# Reshaping a minibinder against a bacterial endonuclease domain

The target is a bacterial endonuclease domain-containing protein, or possibly one domain of it.

Target sequence: MSPHPLRDRSRELRKNATKQEKRLWHQYLNSFPVRMHRQMVLGNYIVDFYCHKAKLVVEIDGGQHFDDEGLKKDEFRTAWLESQGLIVLRFTNLEVDRNFFEVCERIREVVDQRLVELTDR

The site spans the target's helical residues Gln27, Tyr28 and Ser31, the loop from Phe32 to Val34, and a mostly helical stretch from Arg98 to Leu115. The 65-residue binder meets it with two helices and their connecting loop.

Starting binder: SRRREIRRELRRYEAWYRVFLRMRRRQRREAARGGYSLSDRDRRQMRRQTRALRRKIRRLRRLLQ

Predicted complex (target, then binder):
């Protein structure tokens, strides 16, 4: 299989995941009743977490987009992901640090609703 | 059928209940090692949600009897 530049970068990003990303994965997401993926390549983007069955992307924004240029890039990224039928949930590092269970509950609610919507059709 | 729908719903709630039990166990281990701990608000909310899931599971099981 030919090398894919984003897959090599995805492996590197998993090694260098933030404290908040590591916590959410190891304390919660890796126990999900459906498979969650870390640092998944979707099109030209590498997303923090992805659930294929729920068509859900979860991202933890560590503050890389505080300027206007970064905000526009996030808007384009989100618009593209949504155009593929994906729901995008974003949380800040602070939310993960201070409101960890609320973050977990929001993710569960969206996953549970999506599984019902997509399975019962 | 109505029974099939109830069984499917029960399996879903059982799966989420197991996830929360594992998460609670991991949070206790991490706190015991001096690492991350949940806030008092988060602990209360997690307990409330875990109890709600258990009640829903018991209700669904009774409907299948």
């Amino acid at each position: 299989m030919s090398p894919h530049p984003l897959r090599d970068r995805s492996r590197e990003l998993r090694k260098n995941a933030t404290k908040q990303e590591k916590r959410l994965w190891h304390q919660y997401l890796n126990s999900f009743p459906v498979r969650m993926h870390r640092q998944m390549v979707l099109g030209n983007y590498i997303v923090d977490f992805y659930c294929h069955k729920a068509k859900l992307v979860v991202e933890i924004d560590g503050g890389q987009h505080f300027d206007d240029e970064g905000l526009k890039k996030d808007e384009f990224r989100t618009a593209w992901l949504e155009s593929q039928g994906l729901i995008v949930l974003r949380f800040t590092n602070l939310e993960v640090d201070r409101n960890f269970f609320e973050v977990c509950e929001r993710i569960r609610e969206v996953v549970d609703q999506r599984l019902v919507e997509l399975t019962d059709r | 059928s109505r029974r099939r729908e109830i069984r499917r719903e029960l399996r879903r709630y059982e799966a989420w209940y197991r996830v929360f039990l594992r998460m609670r166990r991991r949070q206790r281990r991490e706190a015991a090692r001096g690492g991350y701990s949940l806030s008092d608000r988060d602990r209360r909310q997690m307990r409330r949600q875990t109890r709600a899931l258990r009640r829903k599971i018991r209700r669904l099981r009774r409907l299948l009897q």

Nothing here is measured in a lab: the structures are computed, and so is each outcome. Every round makes replacements in the best design so far and is compared with it. Headings name binder residues.

## Round 1: phenylalanine in place of Arg41, methionine in place of Asp42

On the second helix, Arg41 forms a salt bridge with target Glu102, while Asp42 hydrogen-bonds to the backbone of target Phe100 and Phe101. What happens when both turn hydrophobic?

Prediction: The pair is strongly disfavored by the calculation, and no reliable pose emerges. Losing those polar links may be responsible, though neither replacement is tested alone.

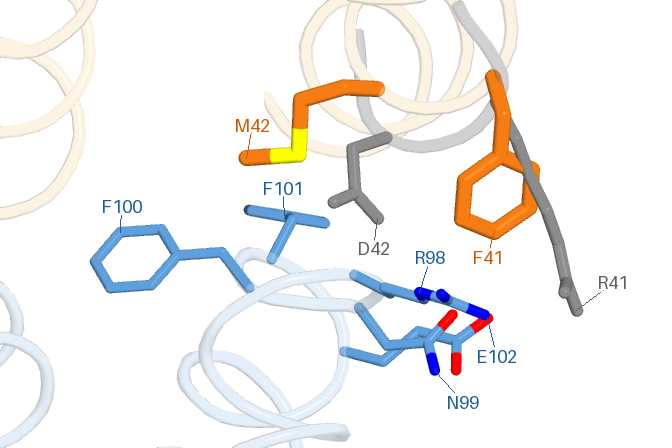
Phe41 and Met42, overlaid on the earlier pose near target Arg98 to Glu102, with old side chains gray, new ones orange and target residues blue. Here and below, any dashes link polar atoms that lie close in one sampled model; the text follows the consensus of the predictions, so the two can differ.

## Round 2: lysine in place of Arg12

Arg12, on the first helix, makes a salt bridge with target Asp112. How does another positive residue fare?

Prediction: The calculation strongly disfavors lysine and cannot place the binder confidently. Charge alone seems insufficient; arginine's longer reach and flat tip may matter.

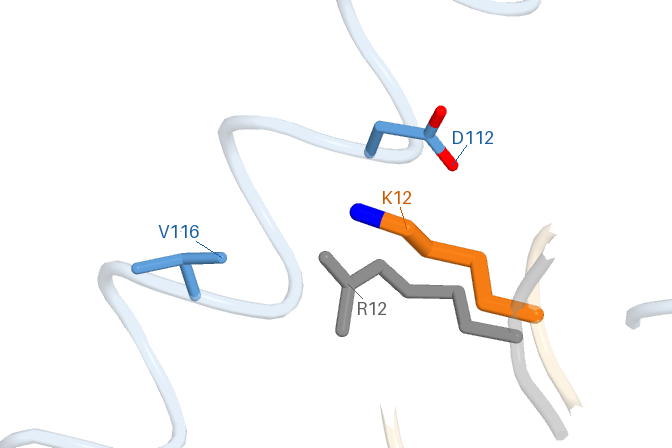
Lysine in place of Arg12, with target Asp112 and Val116.

## Round 3: phenylalanine in place of Trp16

Trp16, on the first helix, rests against target Phe32, Pro33, Arg108 and Val111 and hydrogen-bonds to Asp112. What does a smaller aromatic do?

Prediction: It is disfavored, and the pose becomes uncertain. A single ring probably covers less of this broad patch, and it cannot donate the hydrogen bond.

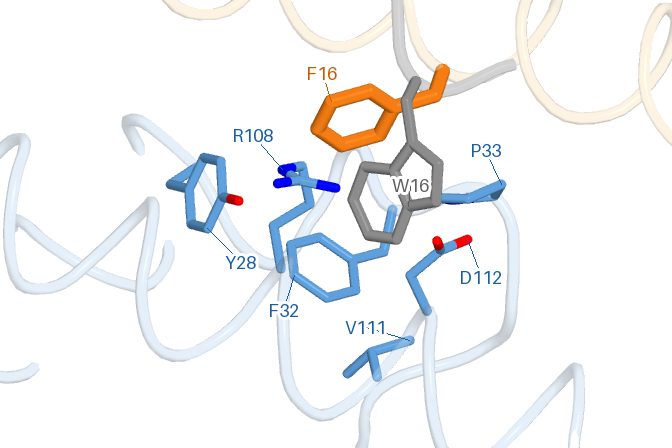
Phe16 overlaid on the earlier pose, among target Phe32, Pro33, Arg108 and Asp112.

## Round 4: phenylalanine in place of Asp42, glutamine in place of Met46

Asp42 bonds to the target's backbone, and Met46, one turn along, lies against target Phe101. What if the polar and hydrophobic positions trade character?

Prediction: Strongly disfavored by the calculation, this variant has no dependable pose. Lost hydrogen bonding, poorer cover for Phe101, or both could be the cause.

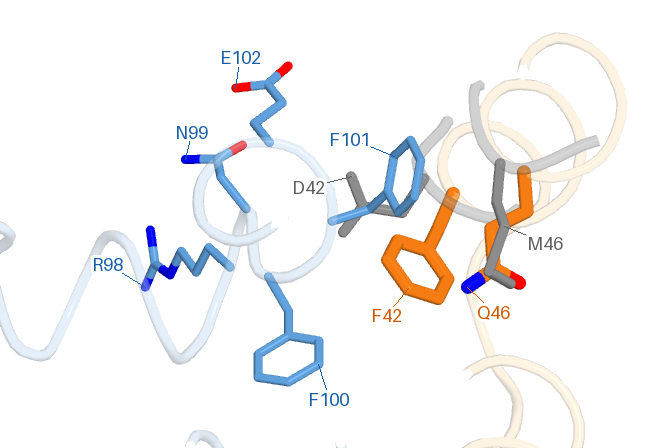
Phe42 and Gln46 overlaid on the earlier pose, near target Arg98 to Glu102.

## Round 5: proline in place of Arg22

Arg22, within the first helix, only grazes target Ser31. How does proline fare here?

Prediction: The calculation disfavors it heavily, leaving the binder's position unresolved. Any contribution from arginine is gone, and proline, lacking a backbone NH, may also disrupt the helix.

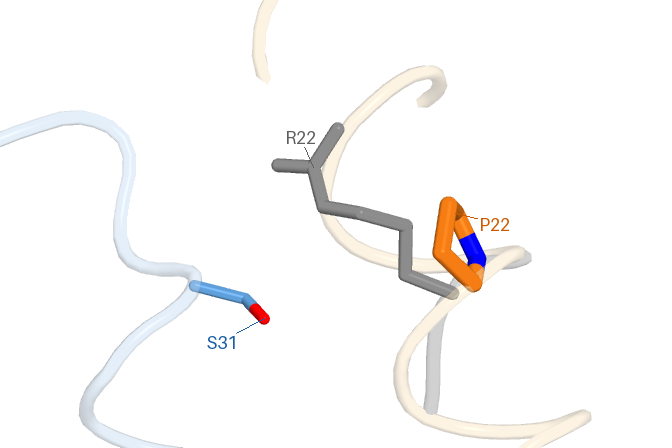
Pro22 overlaid on the earlier pose, beside target Ser31.

## Round 6: isoleucine in place of Gln49

Gln49, on the second helix, touches target Phe101 and hydrogen-bonds to Glu105. What comes of a branched hydrocarbon here?

Prediction: Isoleucine is strongly favored by the calculation and is carried forward. It touches both residues without the hydrogen bond, and probably suits Phe101's ring better than an amide does.

The first helix adjusts too. Binder Tyr13 gains a hydrogen bond to target Arg108, Arg12 meets target Leu115, and Glu9 approaches the like-charged target Asp112. Binder Trp16 loses its hydrogen bond, and Phe20 leaves target Phe101 and Arg108.

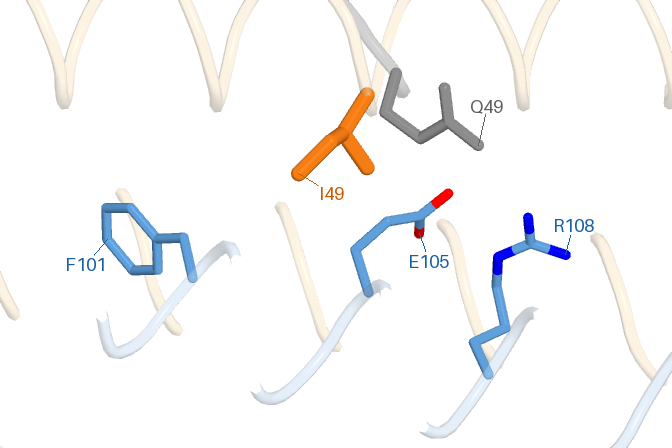
Isoleucine in place of Gln49, with target Phe101, Glu105 and Arg108.

## Round 7: tryptophan in place of Phe20

Phe20, on the first helix, sits against target Tyr28, Cys104 and Glu105. What does a larger ring bring?

Prediction: The calculation disfavors it. Trp20 reaches target Phe101 and keeps Cys104 but loses Tyr28 and Glu105, suggesting that the extra bulk fits awkwardly.

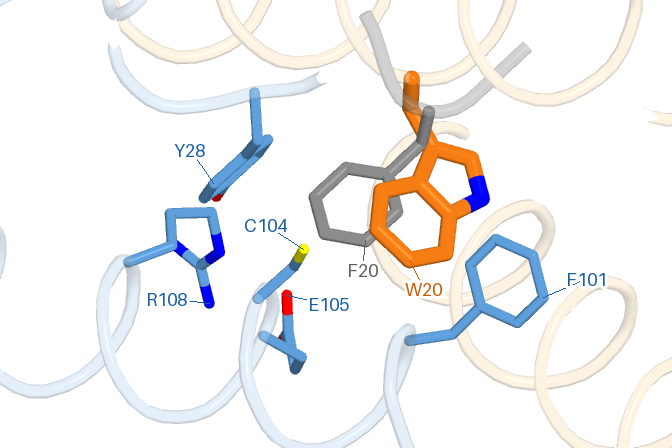
Tryptophan in place of Phe20, among target Tyr28, Phe101, Cys104 and Glu105.

## Round 8: alanine in place of Gln45, phenylalanine in place of Arg48

On the second helix, Gln45 now just brushes target Glu102, and Arg48 has no consistent target contact. How do two nonpolar replacements fare?

Prediction: The pair is favored, and both are kept. Ala45 settles against Glu102, while Phe48 makes no lasting contact. Small, helix-friendly alanine may allow a closer fit, but the credit cannot be divided.

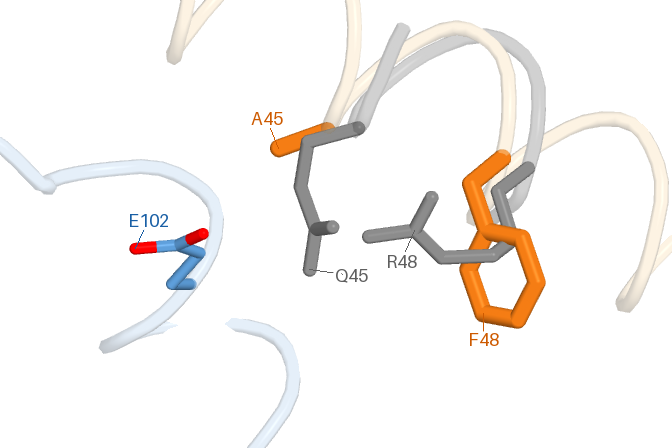
Ala45 and Phe48 replacing glutamine and arginine, with target Glu102.

## Round 9: glycine in place of Met46

Met46 leans on target Phe101. What happens without its side chain?

Prediction: Glycine is strongly disfavored by the calculation, with no trustworthy pose. It likely leaves the ring less covered and may loosen the second helix.

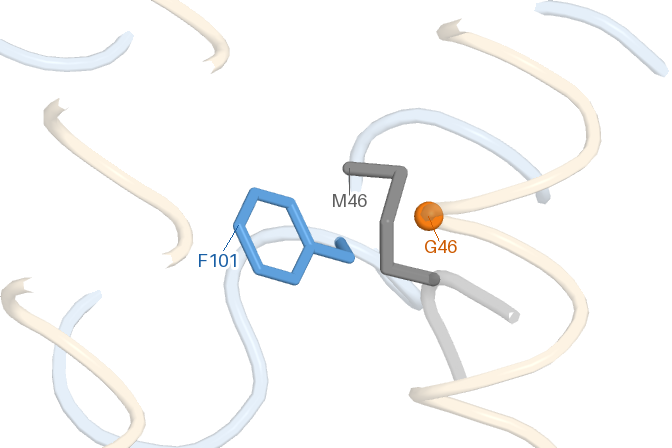
Glycine in place of Met46, beside target Phe101.

## Round 10: phenylalanine in place of Trp16, lysine in place of Ile49

Trp16 now contacts target Phe32, Pro33, Arg108 and Asp112, while Ile49 touches target Phe101 and Glu105. What follows from a smaller ring and a new charge?

Prediction: The calculation strongly disfavors the combination and finds no convincing pose. Phe16 was already disfavored alone. Lysine beside Phe101 may add to the cost despite the nearby Glu105, but its share is unknown.

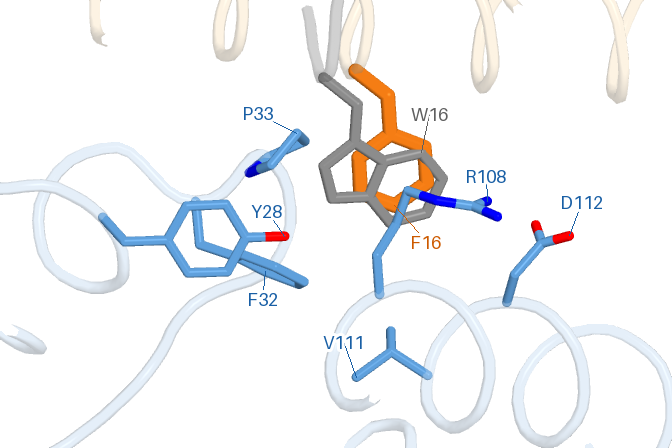
Phenylalanine in place of Trp16, among target Phe32, Pro33, Arg108 and Asp112.

## Round 11: alanine in place of Met23

Met23, on the first helix, nestles among target Gln27, Tyr28, Phe101 and Cys104. How does a methyl group compare?

Prediction: Alanine is heavily disfavored, and the pose is left in doubt. Shortening the side chain probably opens a gap in this largely hydrophobic cluster.

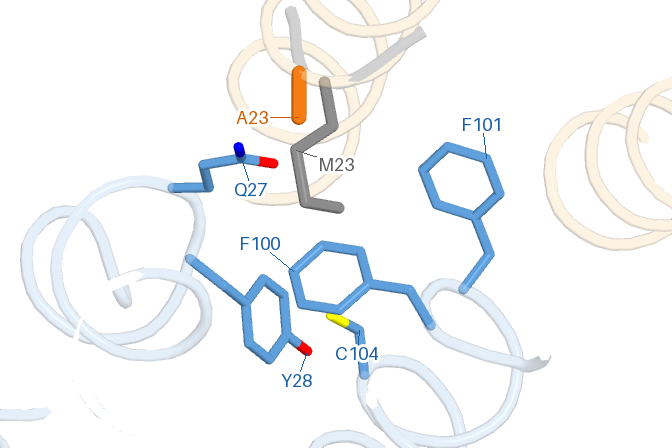
Ala23 overlaid on the earlier pose, among target Gln27, Tyr28, Phe101 and Cys104.

## Round 12: glutamate in place of Arg26

Arg26, late in the first helix, lies against target Gln27. What does reversing its charge do?

Prediction: The reversal is strongly disfavored by the calculation. Glu26 holds no steady contact, perhaps because it is shorter, although that small loss hardly explains so large an effect.

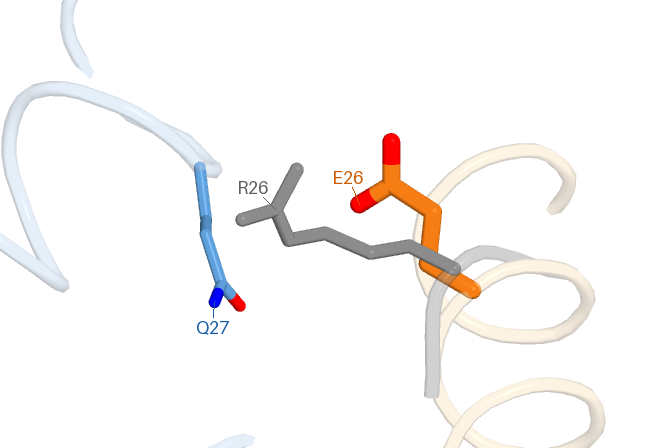
Glutamate in place of Arg26, with target Gln27.

## Round 13: phenylalanine in place of Arg12, leucine in place of Met23

Arg12 now touches target Leu115, and Met23 contacts target Gln27, Tyr28, Phe101 and Cys104. How do these hydrophobic replacements fare together?

Prediction: The calculation disfavors them strongly. Leu23 keeps methionine's partners, and Phe12 adds target Pro33 and Val34, but binder Tyr13 loses its bond to target Arg108. Extra contacts need not mean a better fit, and neither replacement can be singled out.

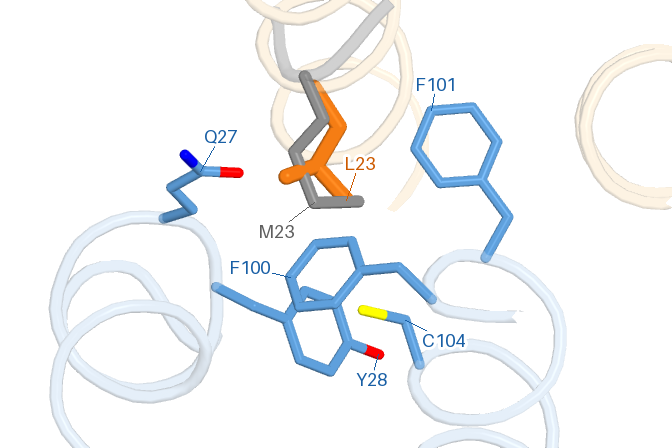
Leucine in place of Met23, among target Gln27, Tyr28, Phe101 and Cys104.

## Round 14: threonine in place of Arg2, alanine in place of Met23

Arg2, at the start of the first helix, has no regular target partner, while Met23 sits by target Tyr28 and Phe101. What happens when both shrink?

Prediction: This pair is strongly disfavored and cannot be placed reliably. Ala23 did the same alone, so the result says little about Thr2.

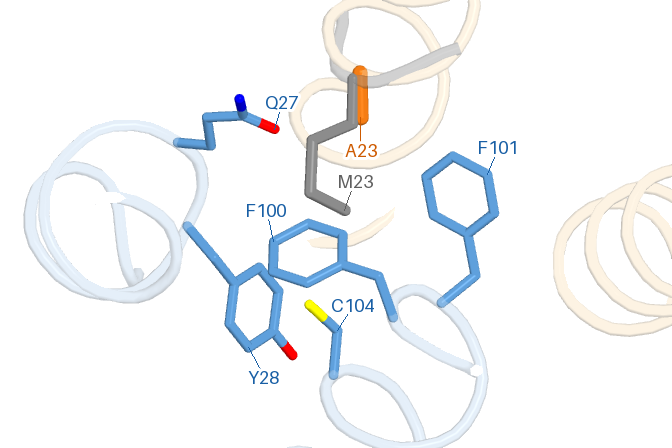
Ala23 overlaid on the earlier pose, near target Tyr28, Phe100, Phe101 and Cys104.

## Round 15: methionine in place of Arg22

Arg22 still only skims target Ser31. How does a long, uncharged side chain do?

Prediction: Methionine is strongly disfavored by the calculation. It makes no stable contact. Binder Val19, Phe20 and Arg26 gain interactions, but Arg12 leaves target Leu115 and Tyr13 loses target Arg108. Since methionine suits helices, this result and proline's together suggest that arginine's polar tip matters, though its faint contact explains little.

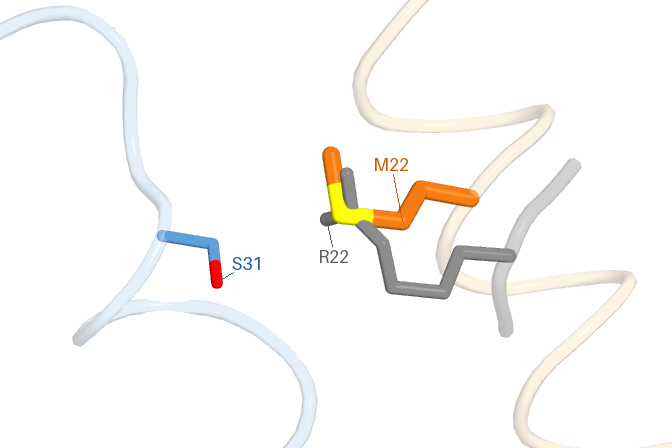
Methionine in place of Arg22, beside target Ser31.

## Round 16: asparagine in place of Ala15

Ala15, on the first helix, sits against target Pro33. What does a larger, polar residue do there?

Prediction: The calculation strongly disfavors asparagine, and the pose shifts. Asn15 loses touch with Pro33, while binder Arg12 and Tyr13 move toward that proline, abandoning target Leu115 and Arg108. The close approach probably needs a small, nonpolar residue.

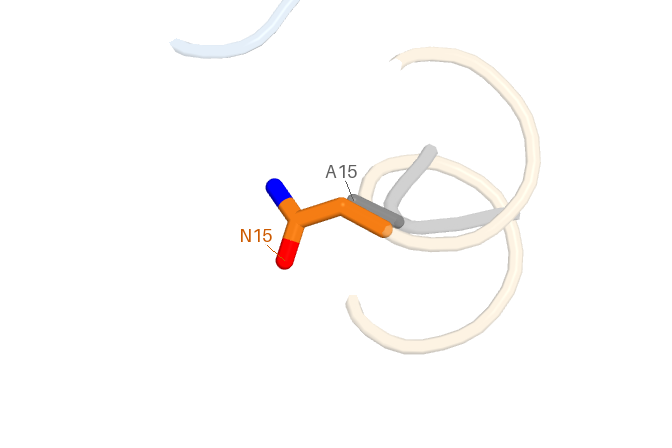
Asparagine in place of Ala15, with the old binder overlaid on the new pose and no target residue near enough to draw.

## Round 17: glutamine in place of Leu38

Leu38, in the connecting loop, touches target Phe101. What comes of making it polar?

Prediction: Glutamine is favored by the calculation and is kept. Gln38 has no persistent target contact, so contacts do not explain the gain. A polar residue may simply suit a partly exposed loop.

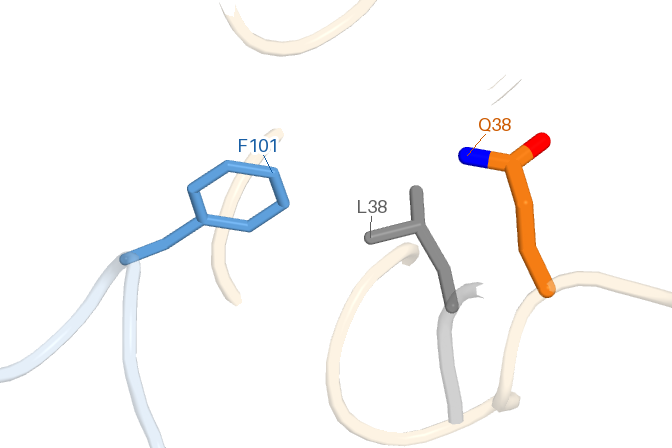
Glutamine in place of Leu38, with target Phe101.

## Round 18: tryptophan in place of Phe20

Phe20 still meets target Tyr28, Cys104 and Glu105. How does tryptophan fare now that positions 38, 45 and 48 have changed?

Prediction: Here it is strongly disfavored. Trp20 keeps those partners and adds target Phe101, but binder Ile49 loses that ring. As before, bulk seems to be the problem, this time by crowding a neighbor.

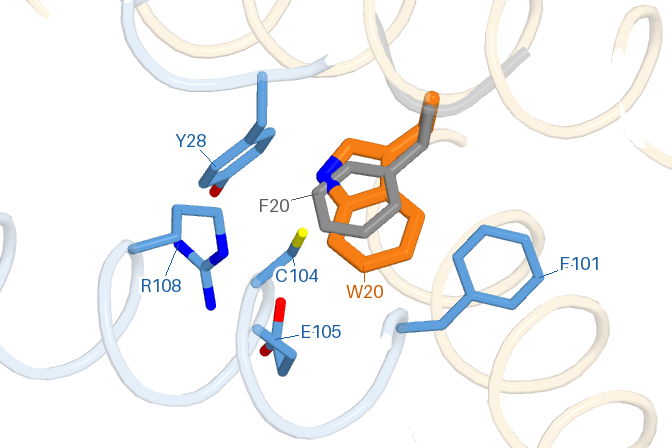
Tryptophan in place of Phe20, with target Tyr28, Phe101, Cys104, Glu105 and Arg108.

## What this target wants from a binder

The best design overall comes from round 17 and carries Gln38, Ala45, Phe48 and Ile49. The calculation strongly favors it over the start and models its interface with confidence.

Final binder: SRRREIRRELRRYEAWYRVFLRMRRRQRREAARGGYSQSDRDRRAMRFITRALRRKIRRLRRLLQ

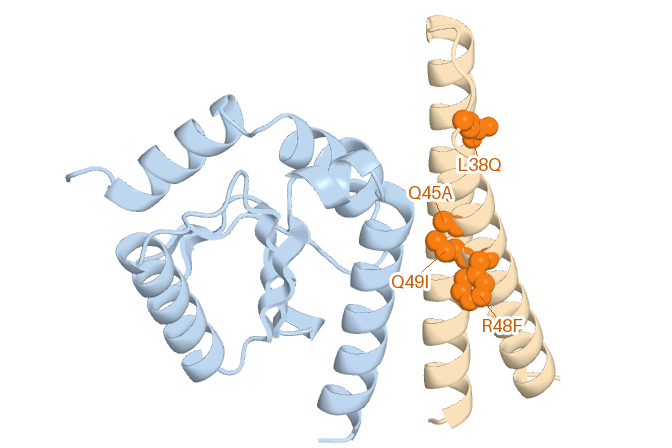
The whole final complex, with the target pale blue, the binder pale orange and changed side chains as orange spheres.

The predictions favor hydrophobic cover around target Tyr28, Phe101 and Cys104, supplied by binder Phe20, Met23, Met46 and Ile49. Position 20 prefers phenylalanine to tryptophan, positions 23 and 46 appear to need substantial side chains, and isoleucine at 49 gives the largest predicted gain from a single replacement. By target Pro33, they favor a broad tryptophan at binder position 16 and a small alanine at 15.

Around this core, the predictions favor keeping binder arginines 12, 22 and 26, which end up against target Leu115, Ser31 and Gln27, respectively. Glutamine suits the binder's loop at 38. Support for binder Arg41, which pairs with target Glu102, and for Asp42, Ala45 and Phe48 comes only from paired replacements.

The calculation weighs against hollowing out the core, crowding it, putting proline or glycine at the helical positions tried, and assuming that a lightly touching arginine is expendable.